# Mutational analysis of a nanobody modelled against a Rhizobium SRPBCC protein

The target was an SRPBCC domain-containing protein from Rhizobium. The site comprised strand residues, nearby loops and a helical stretch, and the binder was a 122-residue nanobody. Every complex was modelled, and all binding outcomes are predictions from those models rather than measurements.

Target sequence: MTRISERMSAIAFDRSFKHPLEKVFAAFSQENKKAQWFTGSVDARVQERKVDCRTGGSEILDLRWASGTVTRFEARYHRVEEGARIVYSYDLFIDGALFSTSLADVAFKSDEQGTLVSFAETTAYFTDTDLGNMTDSRLHGTKAQYDMLAMLLDGKPVASQIDDCH

Starting nanobody sequence: QVQLQESGGGLVQPGGSLRLSCSASGSTFNIYTMGWYRQALGKQRELVANISRSGRIRYIDSVKGRFTISRDNAKNMVYLQMNSLKPEDTAVYFCNAAELIFSGPGEEYAYWGQGTQVTVSS

Predicted complex (target, then binder):
């Protein structure tokens, strides 16, 4: 039986972007912009995406991966302070089974170089299986997503999933 | 990083049976979706069956009722029992491991064995 301290994780980091605060914040709050950096790989298919980034709003990202595995990200926005802070919780489902629940806090501050984003997330896992370095995996993966955001903001090509609707 | 080794392929007459095995080494086996793909000459590689870490099983329609996938997490093995074989099942069969890493919306990596030939011929 996994101990409680081994069923929880916490990650945090700061990231600077060389862009105005309103531009950086819009990349989190507007569906068409968030979809360009917060998405699956090119081999995944988006089955549902909705972003309503406001206090009391919600977000869904449902992905089918090449293996046939389905992941579902279901979020609720608890507070959205325009240009300042986004606090949300989310569930991750894997093949319909609850895998984890998280609380995330994203803060935005202008500085002389552009925008500082401060990210913190706490997660509870619902599996007895040894996860390995899941905390390190989430930290490095979230930092990599923020690298994709930086490329998007810089106007550079982003290698992300293409939504293939007929 | 996982390494995959298939065995059990061969030549069999129509209606016959074969059991493919795949051993996995190098990483924690129970985090992968394990599967079998096949590639017939001149065709694209296609899924045959897979079995998730939680035991959810999927088959393509053409093998349902004839093929059975299973896994033994204690032995780091995945198996494909192939019954009632038909000439159209002739292909190289590949073991596959899919690793889902959650980072933002997630990421999935695939690992492949070298393949084992299955030939169904009179």
């Amino acid at each position: 039986m996994t101990r409680i301290s081994e069923r929880m994780s916490a990650i945090a980091f700061d990231r600077s972007f060389k862009h105005p605060l309103e531009k950086v914040f819009a990349a989190f709050s507007q569906e068409n912009k968030k979809a360009q950096w917060f998405t699956g790989s090119v081999d995944a298919r988006v089955q549902e995406r909705k972003v309503d980034c406001r206090t009391g709003g919600s977000e869904i990202l449902d992905l089918r991966w090449a293996s046939g595995t389905v992941t579902r990200f279901e979020a609720r926005y608890h507070r959205v302070e325009e240009g300042a802070r986004i606090v949300y919780s989310y569930d991750l489902f894997i093949d319909g089974a609850l895998f984890s629940t998280s609380l995330a806090d994203v803060a935005f501050k202008s500085d002389e170089q552009g925008t500082l984003v401060s990210f913190a997330e706490t997660t509870a896992y619902f599996t007895d299986t040894d996860l390995g370095n899941m905390t390190d995996s989430r930290l490095h993966g979230t930092k990599a997503q923020y690298d994709m955001l930086a490329m998007l903001l810089d106007g550079k090509p982003v290698a992300s999933q293409i939504d293939d609707c007929h | 990083q996982v390494q995959l080794q298939e065995s059990g392929g061969g030549l069999v007459q129509p209606g016959g049976s074969l059991r493919l095995s795949c051993s996995a080494s190098g990483s924690t086996f129970n985090i992968y979706t394990m599967g079998w793909y096949r590639q017939a000459l001149g065709k694209q590689r296609e899924l045959v069956a897979n079995i998730s870490r939680s035991g959810r099983i999927r088959y393509i329609d053409s093998v349902k009722g004839r093929f059975t996938i299973s896994r033994d997490n204690a032995k780091n093995m995945v198996y494909l029992q192939m019954n009632s074989l038909k000439p159209e099942d002739t292909a190289v069969y590949f073991c596959n491991a899919a690793e889902l890493i959650f980072s933002g919306p997630g990421e999935e990596y695939a690992y492949w064995g070298q393949g084992t030939q299955v030939t169904v011929s009179s």

Numbering is sequential along each chain, without an antibody scheme. The nanobody initially engaged the target through CDR2 and CDR3. Each step tested a nanobody mutation against the template, the best design up to that point.

Step 1. The CDR3 mutation P105L worsened predicted binding. Proline had packed against the target's Phe38, Thr39 and Gln145. Leucine exchanged Gln145 for Leu61 and hydrogen-bonded through its backbone to Thr71, while the pose shifted and the nanobody's Leu100 lost the target's Trp65. Proline's ring may have been needed to shape the loop, and it was retained.

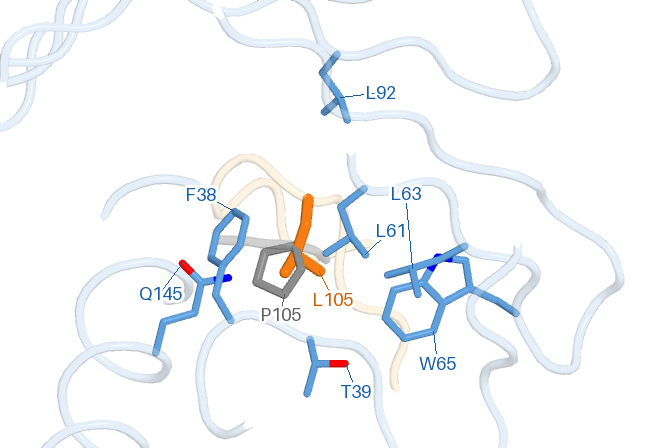
P105L near target Phe38, Thr39, Leu61 and Gln145, with the old side chain gray, the new one orange and target residues blue. Here and below, any dashes link polar atoms that lie close in one sampled model; the text counts only contacts that most of the models share.

Step 2. If made, A98I in CDR3 would probably compromise binding. Alanine had only grazed the target's Ser67, and the isoleucine variant could not be placed with confidence. A branched side chain may have crowded the base of the loop. The template was unchanged.

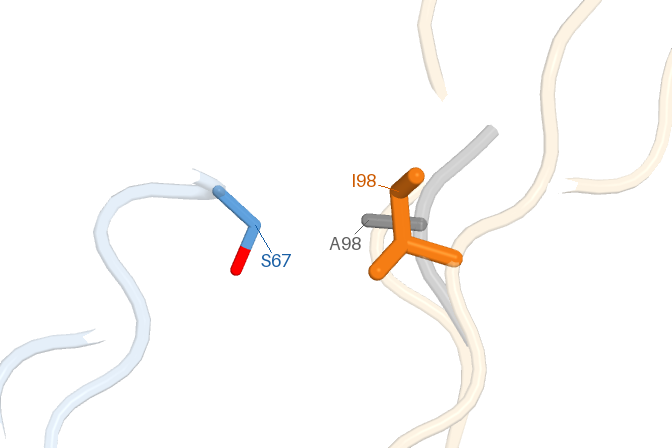
A98I beside target Ser67.

Step 3. E107Q, in CDR3, seemed to help modelled binding and entered the template. Glutamate had brushed the target's Trp65, and glutamine brushed Gln145 as well. The pose shifted: the nanobody's Phe102 reached Met134, and its Pro105 traded Thr39 and Gln145 for Leu61 and a backbone hydrogen bond to Thr71. Since similar changes had accompanied P105L, removal of the negative charge was a likelier explanation than the shift alone.

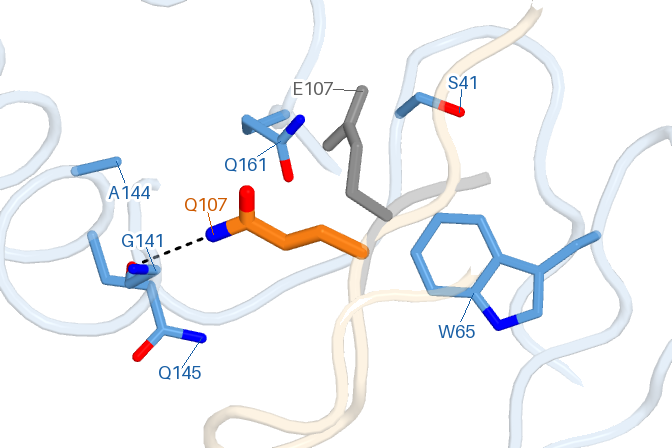
E107Q near target Ser41, Trp65 and Gln145.

Step 4. R53N, in CDR2, was classed as neutral for predicted affinity. Arginine had made marginal contact with the target's Leu131, and asparagine found no consistent partner. Little had apparently depended on this side chain, and the template was kept.

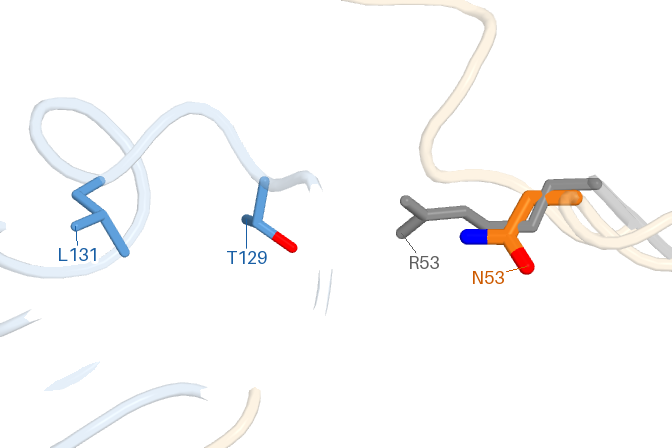
R53N near target Thr129 and Leu131.

Step 5. With R56N, also in CDR2, predicted binding held. Arginine had packed against the target's Asp95 and formed a salt bridge with it, whereas asparagine scarcely reached it. Exposed ion pairs often contribute little because water competes for both charges, which may have applied here. The template retained arginine.

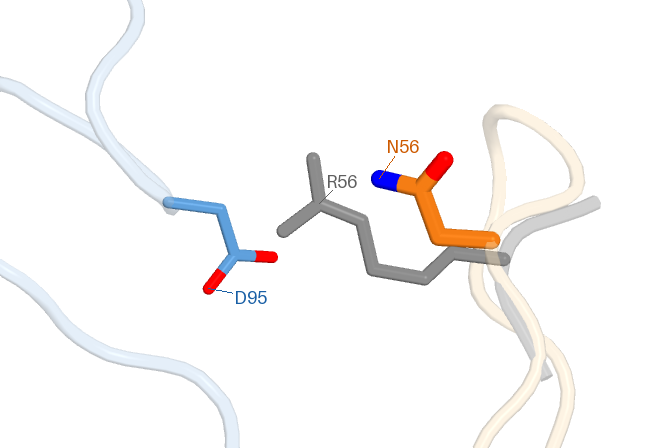
R56N beside target Asp95.

Step 6. Introducing S103K into CDR3 would probably compromise binding severely, and it was not adopted. Serine had lain against Gly141 of the target helix, with its backbone hydrogen-bonded to Gln145. Lysine kept the packing but lost the bond. A helical glycine allows a very close approach, which a long, charged side chain plausibly obstructed.

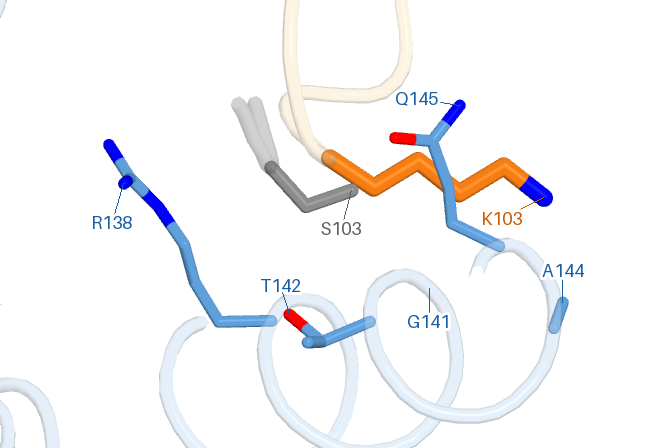
S103K against target Arg138, Gly141, Thr142 and Gln145.

Step 7. E108D, in CDR3, appeared to hurt modelled binding greatly. Glutamate had packed on the target's Trp65 and Ser67, hydrogen-bonding to the backbone of Ala66 and Ser67 and to the Ser67 side chain. Aspartate yielded no reliable pose. It has the same charge but is one methylene shorter, suggesting that reach was essential. Glutamate stayed.

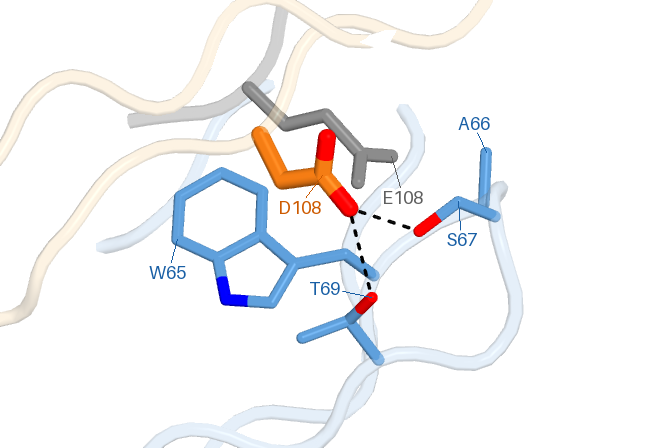
E108D beside target Trp65, Ala66 and Ser67.

Step 8. The CDR3 mutation L100H was predicted to be strongly affinity-reducing and was discarded. Leucine had rested on Thr71 and Ile94 in the target's strands, whereas histidine left the complex uncertain. A flat, polar ring was probably a poor substitute for an aliphatic group on this surface.

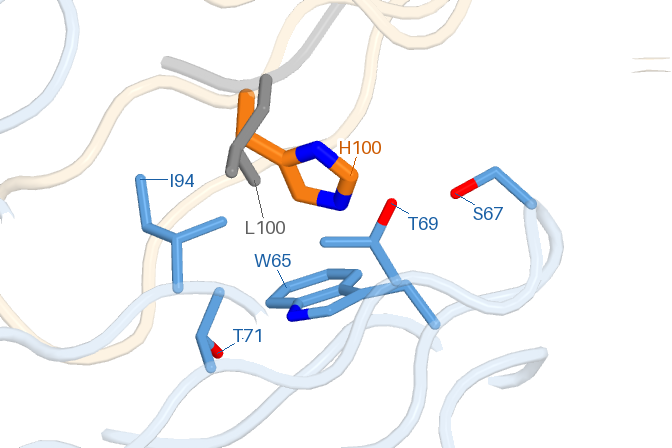
L100H near target Trp65, Thr71 and Ile94.

Step 9. For S103I, predicted binding worsened sharply, and the template stood. In place of serine's contacts with the target's Gly141 and Gln145, isoleucine gave no dependable arrangement. Because a charged and a hydrophobic replacement had both fared badly, bulk against the helix seemed the common cause.

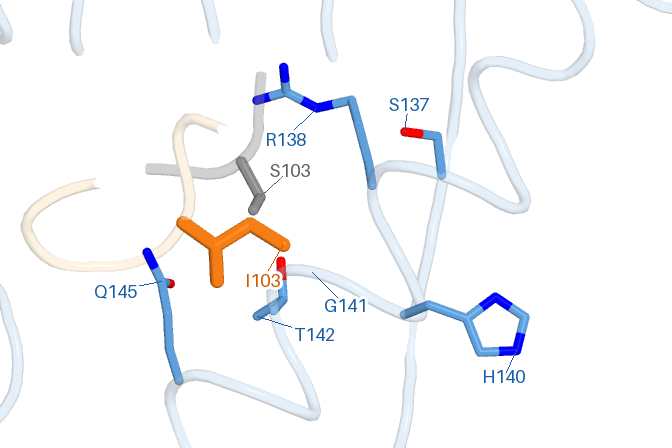
S103I laid onto the template's pose, near target Ser137, Gly141, Thr142 and Gln145.

Step 10. Were Q107F made, binding would probably be little affected. Glutamine had lightly touched the target's Trp65 and Gln145, while phenylalanine packed on Gly40, Ser41 and Trp65. The added contact brought no evident advantage, consistent with a position that accepted varied uncharged residues. Glutamine remained.

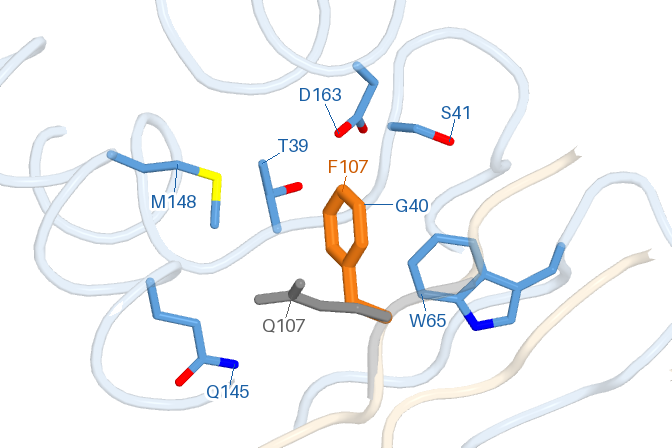
Q107F near target Gly40, Ser41, Trp65 and Gln145.

Step 11. L100W seemed to hurt predicted binding badly and was set aside. Leucine's packing on the target's Thr71 and Ile94 gave way to a complex that could not be modelled confidently. Together with histidine, tryptophan suggested that this space suited a compact aliphatic group better than a rigid ring, even a largely hydrophobic one.

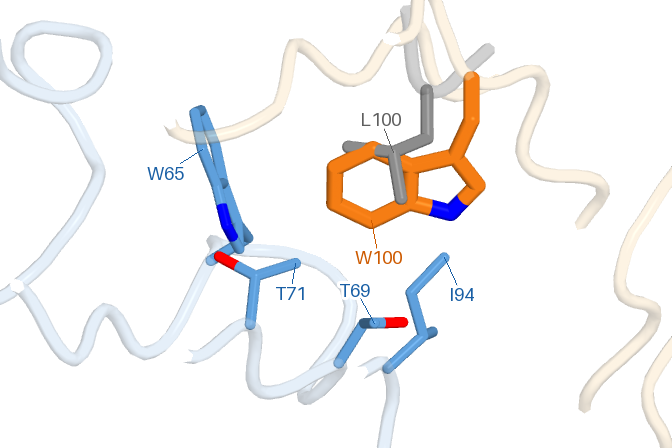
L100W near target Trp65, Thr71 and Ile94.

Step 12. R53G was annotated as affinity-neutral in the models, so arginine was kept. Glycine lost the faint contact with the target's Leu131, while packing appeared elsewhere, including nanobody Thr33 on target Ser67. Like asparagine, it implied that the arginine side chain was dispensable.

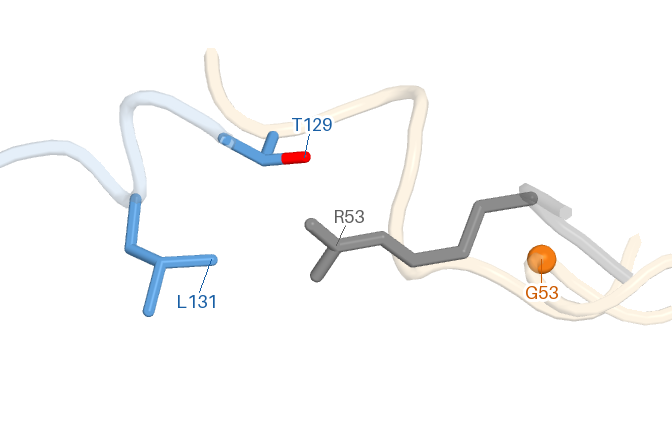
R53G near target Thr129 and Leu131.

Step 13. With S103G, predicted binding improved, and the mutation joined the template. Serine had packed on the target's Gly141 and bonded to Gln145; glycine only skimmed these, Arg138 and Thr142. The backbone of the nanobody's Phe102 switched its hydrogen bond from Arg138 to Ser137, and its Thr33 and Arg58 gained contacts with Ser67. Removing the side chain probably let the loop settle against the helix, in keeping with the lysine and isoleucine results.

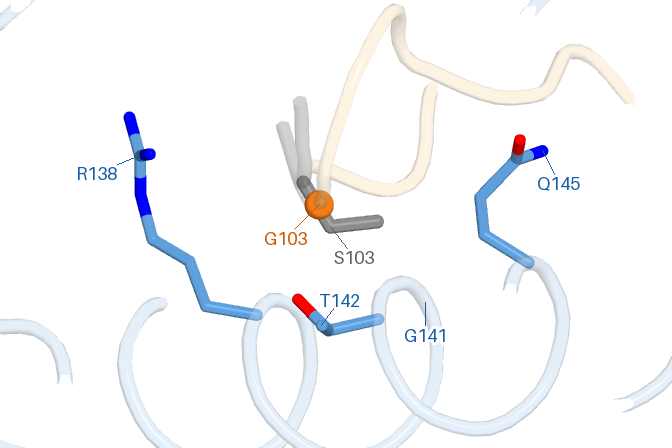
S103G against target Arg138, Gly141, Thr142 and Gln145.

Step 14. Making F102L in CDR3 would probably improve binding, and it was carried forward. Phenylalanine had packed on the target's Leu92, Ile94, Phe99, Met134 and Arg138. Leucine gave up Leu92, Ile94 and a backbone bond with Arg138, but added packing on Ser137 and kept the backbone bond to it. In CDR1, Ile31 reached the target's Phe99 and Met134, and Thr33 hydrogen-bonded to Thr69. The smaller hydrophobic residue may have allowed CDR1 to close in.

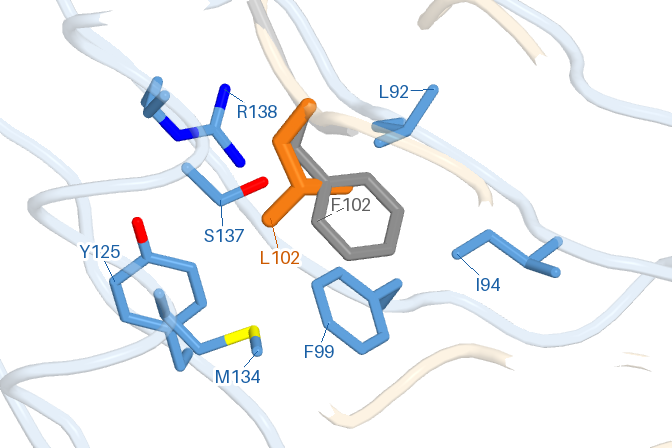
F102L among target Leu92, Ile94, Phe99, Met134, Ser137 and Arg138.

Step 15. G106P, in CDR3, appeared to harm modelled binding and was not retained. Glycine had grazed the target's Trp65 and Gln145, whereas proline packed on Thr71 and Leu92. However, the nanobody's Ile31 lost Phe99 and Met134, and its Thr33 lost Ser67. A second consecutive proline may have forced the loop into a shape that displaced CDR1.

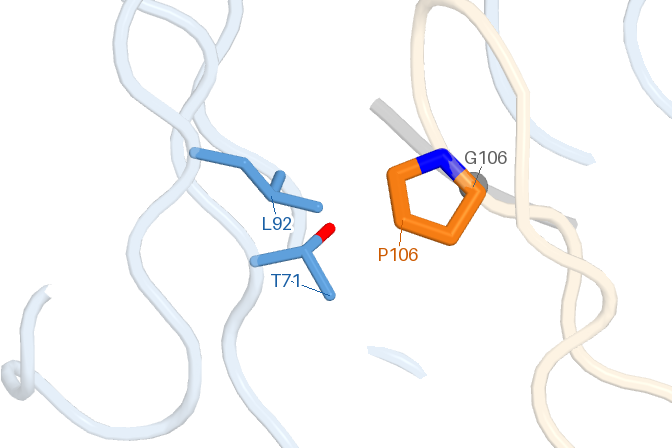
G106P near target Thr71 and Leu92.

Step 16. L102I was predicted to be affinity-reducing, and leucine stayed. Isoleucine kept the target's Phe99 and Arg138 but exchanged packing on Met134 and Ser137 for Leu92. The nanobody's Pro105 moved toward Thr39 and Gln145, losing Leu63 and its backbone bond to Thr71. As the two residues are isomers, branching nearer the backbone probably disturbed the loop's fit.

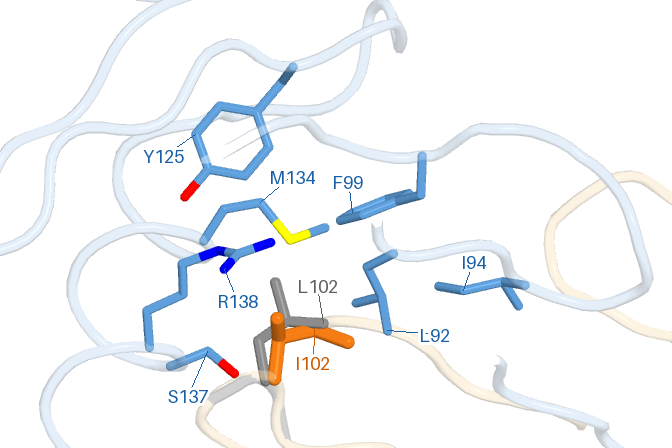
L102I among target Leu92, Phe99, Met134, Ser137 and Arg138.

Step 17. With Q107I, predicted binding held, leaving the template unchanged. Glutamine had by then packed on the target's Trp65 and hydrogen-bonded to the Ser41 backbone. Isoleucine instead lay against Gly141 and Gln145, and the nanobody's Ile31 lost Phe99 and Met134. The similar outcome suggested that no particular contact of residue 107 was required, and that the Ile31 contacts could not alone explain steps 14 and 15.

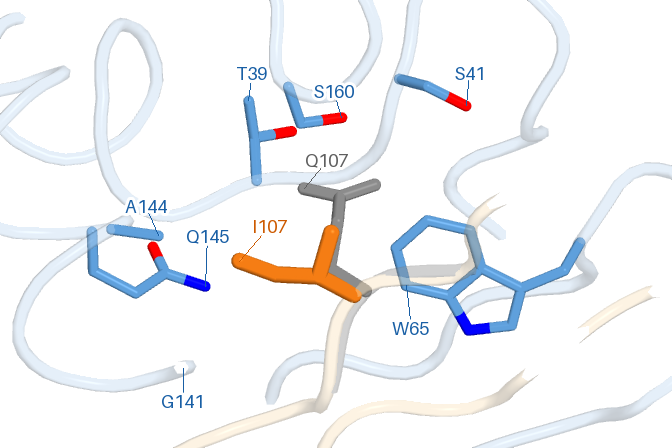
Q107I near target Ser41, Trp65, Gly141 and Gln145.

The best design combined E107Q, S103G and F102L. Its interface was confidently modelled, and it was predicted to bind far better than the starting nanobody.

Final sequence: QVQLQESGGGLVQPGGSLRLSCSASGSTFNIYTMGWYRQALGKQRELVANISRSGRIRYIDSVKGRFTISRDNAKNMVYLQMNSLKPEDTAVYFCNAAELILGGPGQEYAYWGQGTQVTVSS

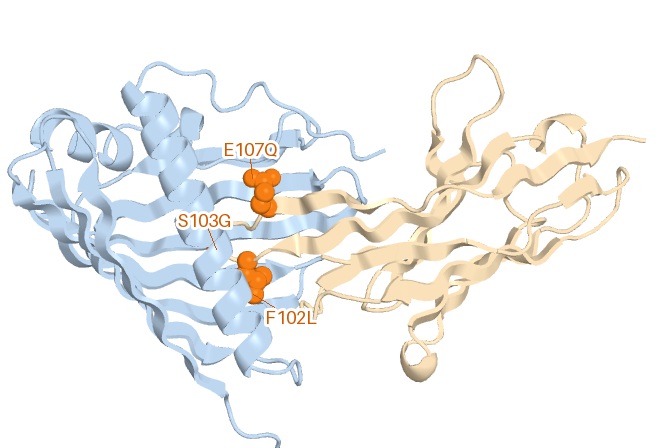
The final complex, with the target pale blue, the nanobody pale orange and side chains differing from the start as orange spheres.

The predictions favored an interface carried by a closely fitting CDR3. They preferred leucine at nanobody position 100, against the target's Thr71 and Ile94, and at 102, against Phe99, Met134, Ser137 and Arg138. Glycine suited position 103, facing the helix, and proline suited 105, among Phe38, Leu61, Leu63 and Phe73. Position 108 appeared to need glutamate's full length to reach Ala66 and Ser67. Position 107 accepted varied uncharged residues, and the arginines at 53 and 56 were individually replaceable. The nanobody's Thr28, Ile31, Thr33, Asn50, Arg58 and Ile101 also contacted the target but were not varied.

The models disfavored bulk at 98 and 103, rings at 100, phenylalanine or isoleucine at 102, leucine at 105, proline at 106, glutamate at 107 and a shortened acid at 108. Overall, they favored side chains that let the loop sit closely over those that merely added contacts.